# Editing an antibody against a DUF2007 protein

A phenylalanine juts from one of the target's helices, with a histidine beside it and the loops of an antibody gathered around its ring. The target is a DUF2007 domain-containing protein from Bacteroidota, and the binder is an antibody Fv. Every structure and outcome here comes from computational prediction, not measurement.

Target: MEPGWTLVYSTDKDFHAHVLQQMLNDNDIPVVLLNKKDSAYVILGEIELYVPSEFAVKAIHLLHNFDLSNETM

Starting binder: VH: EVQLVESGPALVKPTQTLTLTCSFSGFSSSTKTLEVSWIRQPPGKALEWLALILIFAILKYITYSSSLKTRLTISKDTSKSQVVLTMTNMDPVDTATYYCARINVFVSRDREYFSLWGRGTLVTVSS VL: QPVLTQPPSASGTPGQRVTISCSGSSSKFADYDVSWYQQVPGTAPKLLIYGDDERPSGVPDRFSGSKSATSASLAISGLQSEDEADYYCAAWVLHDTLSLVFGGGTKLTVL

This is the structural model for those sequences.
């Protein structure tokens, strides 16, 4: 991954990758997906979500609160 | 404990707009989380997914069945604890039982599923 | 749009093991998370299996799920008369947009 981008989430599921990308984008956080699922030479075939490093803390916080909101409802 | 109840008209005439409401009970904070999908089932036929709304604090995501997306609108009611589905230009083929279902989405566990379904409401579209 | 195909019917006698298949039209089927729902006539669907093979609390362990690259299976061992119901597989699919696809359903008859 290029300098200045931070990995904030990884999943092999299109549902999670797509939903989280759109949610973060809608909150003015740019997201780049790196899809490694079809690579013949990659041990982990997942979809990686990267954000600019200045947004990493905000993005991780939003994703963490997502799970907390889900667990008890 | 959380319960879901669908409400709306039992009879709709062709071309009219259907409005369905999914009401939640047992929630203490409706503005933080809203995880609902609408699914319908014509009599004697298979389940058909219609729409999804996810609202988690400031995060929001909405998606629709591709074949019906021009006719569907899903939204949160401003009175809270309710989700509204609007379907325009109803036709007799839209006669079905309409369900709302709570979807559980777990980012850290990478899982999603419908754990809780309402009892459904039958909507008949007839002249 | 990807399709999930199930046999329209299945049957067994009490105590037997039956399986219900769910096959996908897409080459991406291996990437799907398949869930299974039971619908007793006149009632709402009930979750049986999620994540291909995970059973929620309260679902008997005689219900099990499995998945291969091209198909998923729901197995019911020790078949009981109350298992007579319709069974649906489902998966989220990204094909231009994200959508949930249900299989056509399988009517299970307990003889």
């Amino acid at each position: 991954m290029e300098p200045g981008w931070t990995l904030v989430y990884s999943t092999d599921k299109d549902f999670h990758a797509h939903v989280l990308q759109q949610m973060l984008n809608d909150n003015d956080i740019p997201v780049v997906l790196l899809n490694k699922k079809d690579s013949a030479y990659v041990i982990l075939g997942e979809i990686e979500l990267y954000v600019p490093s200045e947004f990493a803390v905000k993005a991780i916080h939003l994703l963490h609160n997502f799970d907390l909101s889900n667990e008890t409802m | 404990e959380v319960q879901l109840v669908e409400s709306g008209p039992a009879l709709v005439k062709p071309t009219q707009t259907l409005t369905l409401t999914c009401s939640f009970s047992g929630f203490s904070s409706s503005t933080k989380t809203l995880e609902v999908s609408w699914i319908r089932q014509p009599p004697g036929k298979a389940l058909e997914w219609l729409a999804l709304i996810l609202i988690f604090a400031i995060l929001k995501y909405i998606t629709y069945s591709s074949s019906l997306k021009t006719r569907l609108t899903i939204s949160k009611d401003t009175s809270k604890s309710q989700v509204v589905l609007t379907m325009t230009n109803m036709d007799p083929v839209d006669t079905a039982t309409y369900y709302c279902a709570r979807i559980n989405v777990f980012v850290s566990r990478d899982r999603e599923y419908f754990s809780l379904w309402g009892r459904g409401t039958l909507v008949t579209v007839s002249s | 749009q990807p399709v999930l195909t199930q046999p329209p019917s299945a049957s067994g006698t009490p105590g037997q093991r039956v399986t219900i298949s769910c096959s996908g039209s897409s080459s991406k089927f291996a990437d799907y998370d398949v869930s299974w729902y039971q619908q007793v006539p006149g009632t709402a669907p009930k979750l049986l299996i999620y994540g291909d093979d995970e059973r929620p609390s309260g679902v008997p362990d005689r219900f099990s799920g499995s998945k291969s690259a091209t198909s998923a299976s729901l197995a019911i061992s020790g078949l009981q008369s109350e298992d007579e119901a319709d069974y649906y597989c489902a998966a989220w699919v990204l094909h231009d947009t994200l959508s949930l696809v249900f299989g056509g359903g399988t009517k299970l008859t307990v003889l």

H: and L: mark the binder's heavy and light chains, numbered sequentially rather than by an antibody scheme. Unprefixed residues, like that phenylalanine, F15, belong to the target. Each candidate is built on and compared with the best design so far, the parent.

## L:W92K

Does L:W92K make the binder less effective? Yes, far less, the prediction says. In CDR-L3, the tryptophan rests against F15, while the lysine candidate has no reliable pose. A flexible, charged chain is probably a poor partner for that aromatic ring.

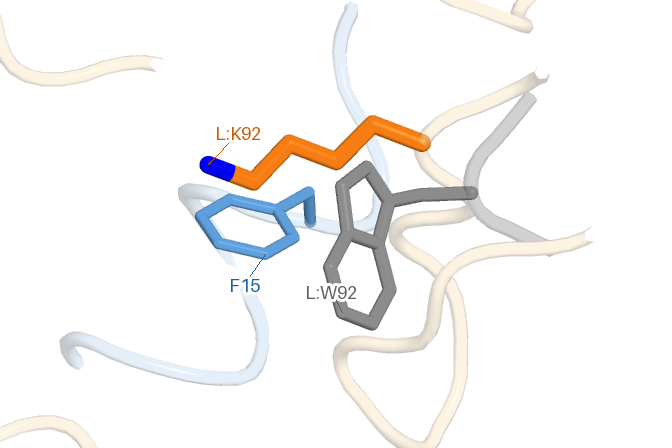
L:W92K near F15, laid onto the parent's pose, with the old side chain gray, the new one orange and the target blue. These views use one predicted model apiece and draw its polar contacts as dashes; the text goes by what most predictions agree on, which may be fewer bonds.

## H:Y61I

Can I order H:Y61I without worrying about losing binding? No, binding is predicted to drop. This CDR-H2 tyrosine hydrogen-bonds to H18 and lies across H18, V19, Q22 and M23. The candidate's placement is uncertain, but isoleucine lacks both the broad ring and the hydroxyl, which may explain the loss.

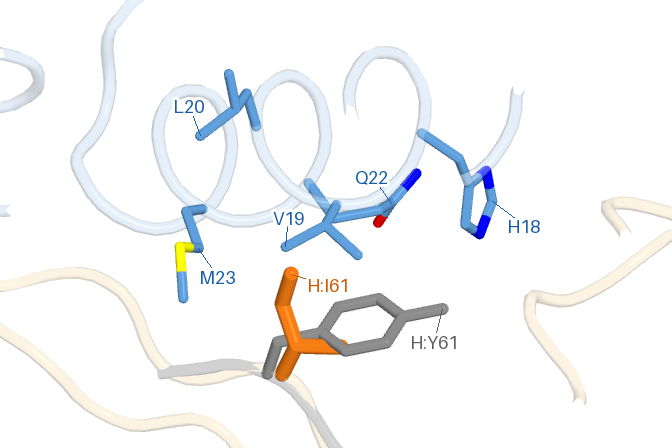
H:Y61I laid onto the parent's pose, with H18, V19, Q22 and M23.

## H:F56Y

With H:F56Y, is binding tightened or loosened? Loosened, by the look of the prediction. The CDR-H2 phenylalanine leans on F66, and with tyrosine no dependable pose emerges. The added hydroxyl may be awkward against a greasy neighbor.

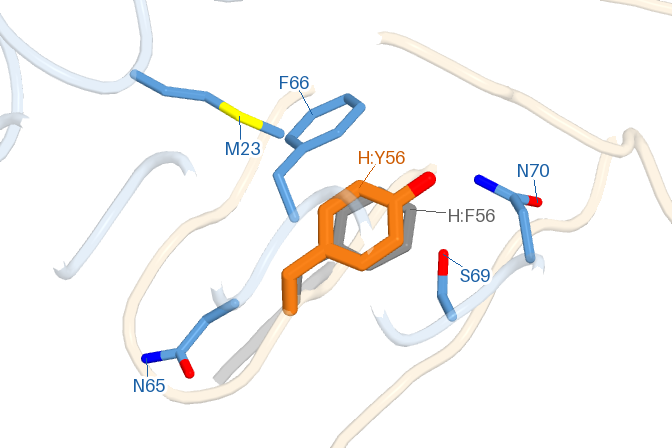
H:F56Y with M23, F66 and S69.

## H:K32R

Does H:K32R weaken the binder? No, it is predicted to be about equally effective. The CDR-H1 lysine only grazes S69, and arginine finds no lasting partner. Elsewhere H:R111 loses its backbone hydrogen bond to H16, at little apparent cost. The parent stays.

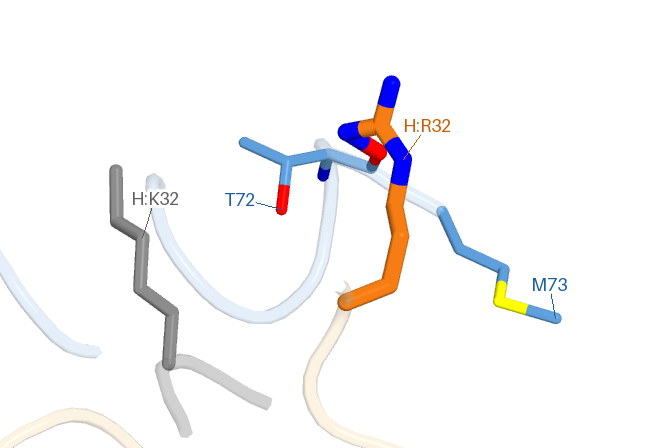
H:K32R near T72 and M73, with the parent laid onto the new pose.

## H:F56Y + H:R102S

Is H:F56Y + H:R102S safe to order? Yes, predicted binding holds steady, though the pair is not kept. The ring at H:56 moves from F66 to S69, and serine drops the CDR-H3 arginine's faint touch on N70 and M73. The binder shifts, with H:Y61 hydrogen-bonding to Q22 instead of H18. That rearrangement may accommodate a tyrosine that fares worse alone.

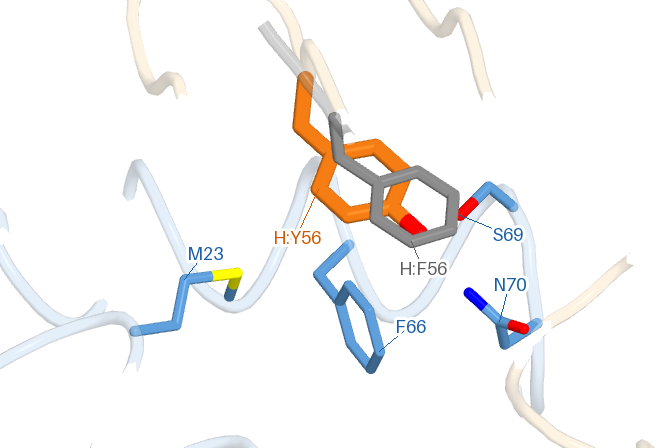
H:F56Y, one edit of the pair, with F66, S69 and N70.

## H:I58G + H:V105I

Does H:I58G + H:V105I tighten or loosen binding? The prediction points to loosening. In the parent, H:I58 in CDR-H2 contacts N27 and L62, while H:V105 in CDR-H3 sits against F15 and F66. The candidate cannot be placed with confidence. Glycine removes packing and isoleucine adds bulk, so either could be responsible.

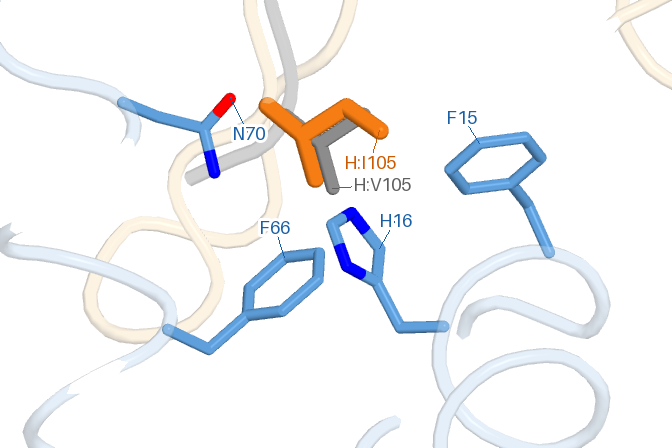
H:V105I, one edit of the pair, with F15, H16, F66 and N70.

## H:K32G

Is the binder less effective with H:K32G? No, it is computed to be much the same. The light touch on S69 goes, as does H:F106's contact with E71. With arginine and glycine both tolerated, this side chain seems to matter little. The parent is unchanged.

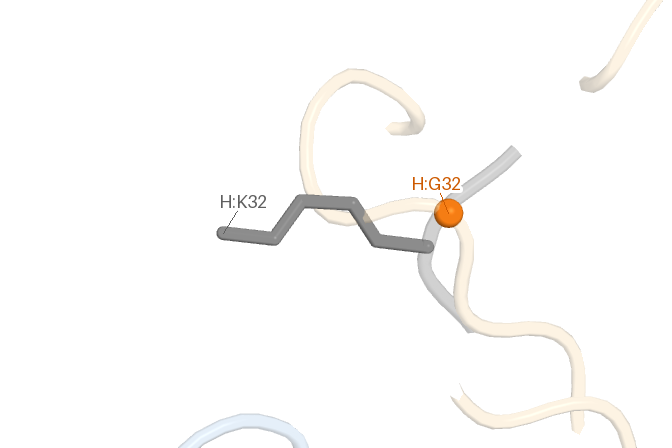
H:K32G, with no target residue close enough to draw.

## L:D31S

Can I order L:D31S without risking binding? Yes, binding is expected to improve. The CDR-L1 aspartate forms a salt bridge with K37, whereas serine hydrogen-bonds to it and stays packed against it. Across the interface, H:K60 gains a backbone hydrogen bond to D26, while H:Y61 loses its bond to H18. A neutral group may sit more comfortably near the target's acidic D12 and D14. This candidate becomes the parent.

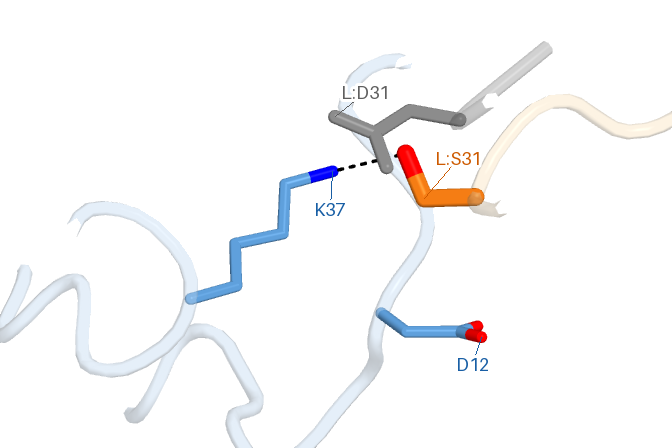
L:D31S with D12 and K37.

## H:F27W

With H:F27W, is the hold tighter or looser? Looser, as modelled. This CDR-H1 phenylalanine has no regular target contact, and tryptophan merely brushes M73. The pose moves, and H:I58 loses its M23 packing and its backbone hydrogen bond to N27. The larger ring may disturb neighboring loops.

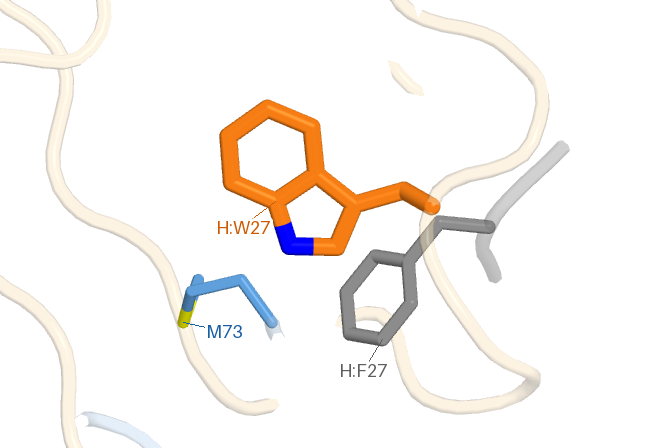
H:F27W near M73, with the parent laid onto the new pose.

## H:V105W

Does H:V105W make the binder less effective? Yes, according to the prediction. Tryptophan keeps valine's contacts with F15, F66 and N70, reaches H16, V19 and L20, and hydrogen-bonds to H16. But H:L54 loses V19, and H:K60 loses its bond to D26. The big ring plausibly gains its contacts by crowding CDR-H2.

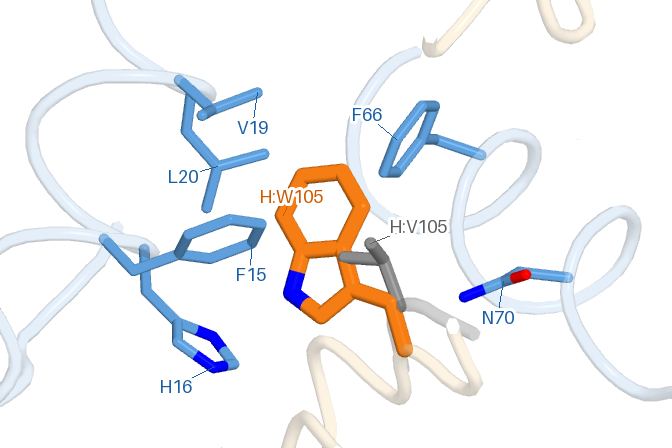
H:V105W with F15, H16, V19, L20, F66 and N70.

## H:R102S

Can I order H:R102S alone without worry? No, predicted binding falls. In this parent the arginine lies against T72, which serine does not reach. The binder shifts, and H:I58 lets go of M23 and N27. The arginine may help steady the pose, though its removal is tolerated alongside H:F56Y on the earlier parent.

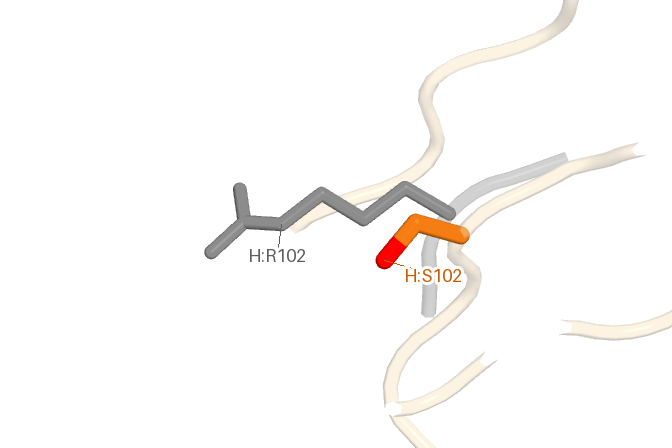
H:R102S, with the parent laid onto the new pose and no target residue close enough to draw.

## H:N104V

Is binding tightened or loosened by H:N104V? Tightened, it appears from the model. The CDR-H3 asparagine has no stable partner on the target, valine just skims N70, and H:T33 picks up M73. These small changes hardly explain the gain, though a branched side chain might stiffen the loop. The edit is carried forward.

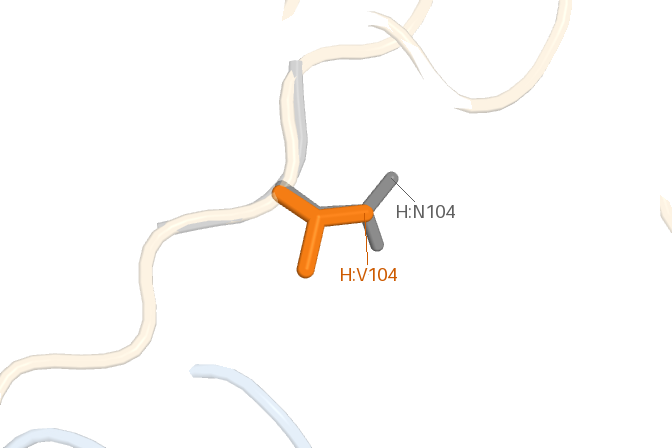
H:N104V, with no target residue close enough to draw.

## H:E35R

Does H:E35R reduce the binder's effectiveness? Yes, sharply, in the prediction. The CDR-H1 glutamate contacts M73. Arginine instead hydrogen-bonds to S69, N70 and the backbone of F66, while H:I58 loses M23 and F66. The new bonds may not repay the cost of fitting a long, oppositely charged side chain here.

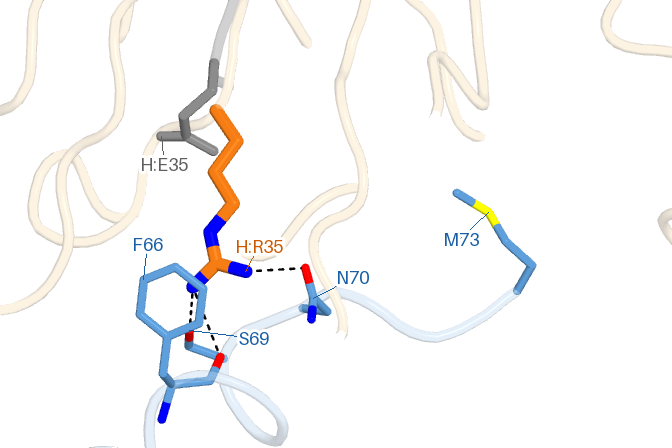
H:E35R with F66, S69, N70 and M73.

## H:I58L

Is H:I58L a safe order? No, binding is expected to weaken. Isoleucine touches M23, F66 and S69 in this parent. Leucine keeps M23 and the backbone bond to N27 but trades the others for N65. The two are equally large and greasy, so branching probably decides the fit.

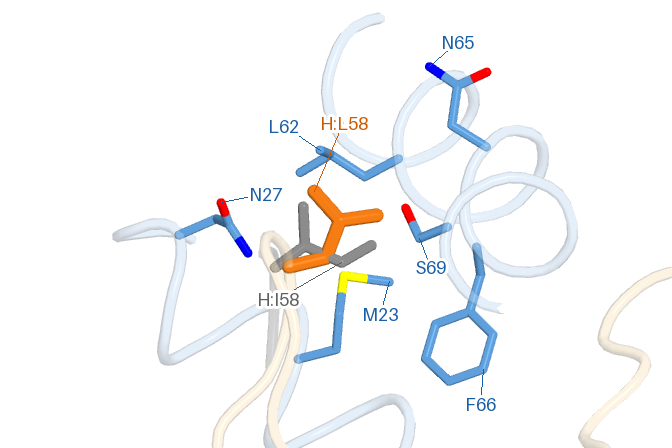
H:I58L with M23, N27, N65, F66 and S69.

## H:S108F + H:E112V

With H:S108F + H:E112V, does binding tighten or loosen? It tightens, going by the prediction. In CDR-H3, phenylalanine gives up serine's side-chain hydrogen bond to D67 but keeps the backbone one. Valine replaces glutamate's hydrogen bond to H16 with packing and still touches F15. H:F106 gains a backbone bond to H16, and H:Y61 regains its bond to H18. Nonpolar cover may suit F15 and H16, but neither edit is tested alone. Both pass into the new parent.

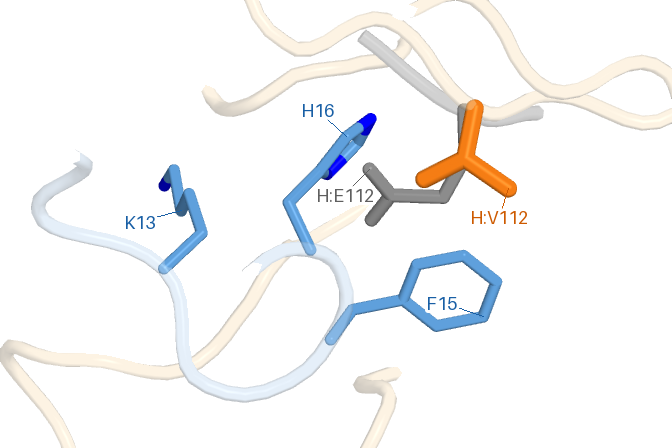
H:E112V, one edit of the pair, with K13, F15 and H16.

## H:E35R on the updated parent

Does H:E35R make this parent less effective? Yes, it is predicted to bind far worse. Glutamate only brushes N70, while arginine packs against it and forms a hydrogen bond. H:F56 loses N70, and L:S31 loses a backbone bond to D14. A large loss on both parents suggests that arginine's length or charge is the problem.

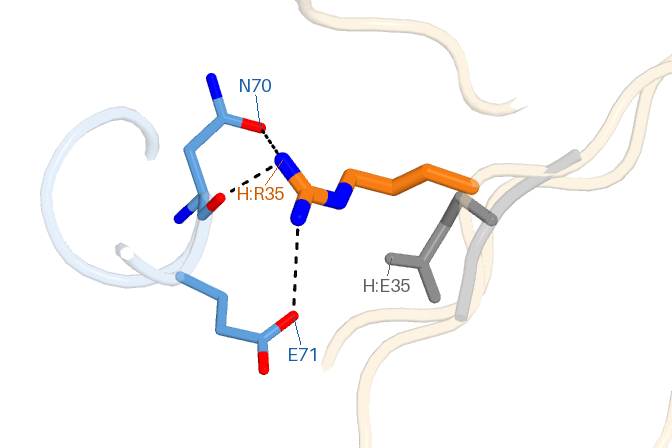
H:E35R with N70 and E71.

## What this target wants

The best design combines L:D31S, H:N104V, H:S108F and H:E112V. It is predicted to bind far better than the start, with a confidently modelled interface.

Final binder: VH: EVQLVESGPALVKPTQTLTLTCSFSGFSSSTKTLEVSWIRQPPGKALEWLALILIFAILKYITYSSSLKTRLTISKDTSKSQVVLTMTNMDPVDTATYYCARIVVFVFRDRVYFSLWGRGTLVTVSS VL: QPVLTQPPSASGTPGQRVTISCSGSSSKFASYDVSWYQQVPGTAPKLLIYGDDERPSGVPDRFSGSKSATSASLAISGLQSEDEADYYCAAWVLHDTLSLVFGGGTKLTVL

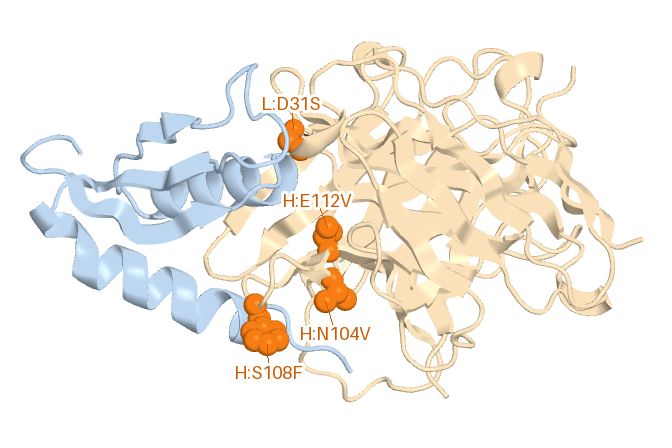
The final complex, with the target pale blue, the binder pale orange and the changed side chains as orange spheres.

The predictions favor nonpolar cover around F15, supplied by tryptophan at L:92, compact valine at H:105, and L:L98 and H:V112. Along the target's helices, they favor tyrosine at H:61 against H18 and Q22, isoleucine at H:58 against M23 and F66, and phenylalanine at H:56 against F66.

Around this core, they prefer a small neutral polar residue at L:31, beside K37 and D14, and valine at H:104. Phenylalanine at H:108 and valine at H:112 are supported only as a pair. Hydrogen bonds from the CDR-H3 backbone to H16, D67 and N70, and from H:D110 to Y9 and T11, complete the modelled grip. H:32 tolerates change, while H:R102 is safer kept.

The predictions argue against lysine at L:92, arginine at H:35, tryptophan at H:27 or H:105, and trading away the shapes of H:I58 and H:Y61. Extra contacts at an edited residue can come with losses elsewhere, so judge each edit by the whole interface.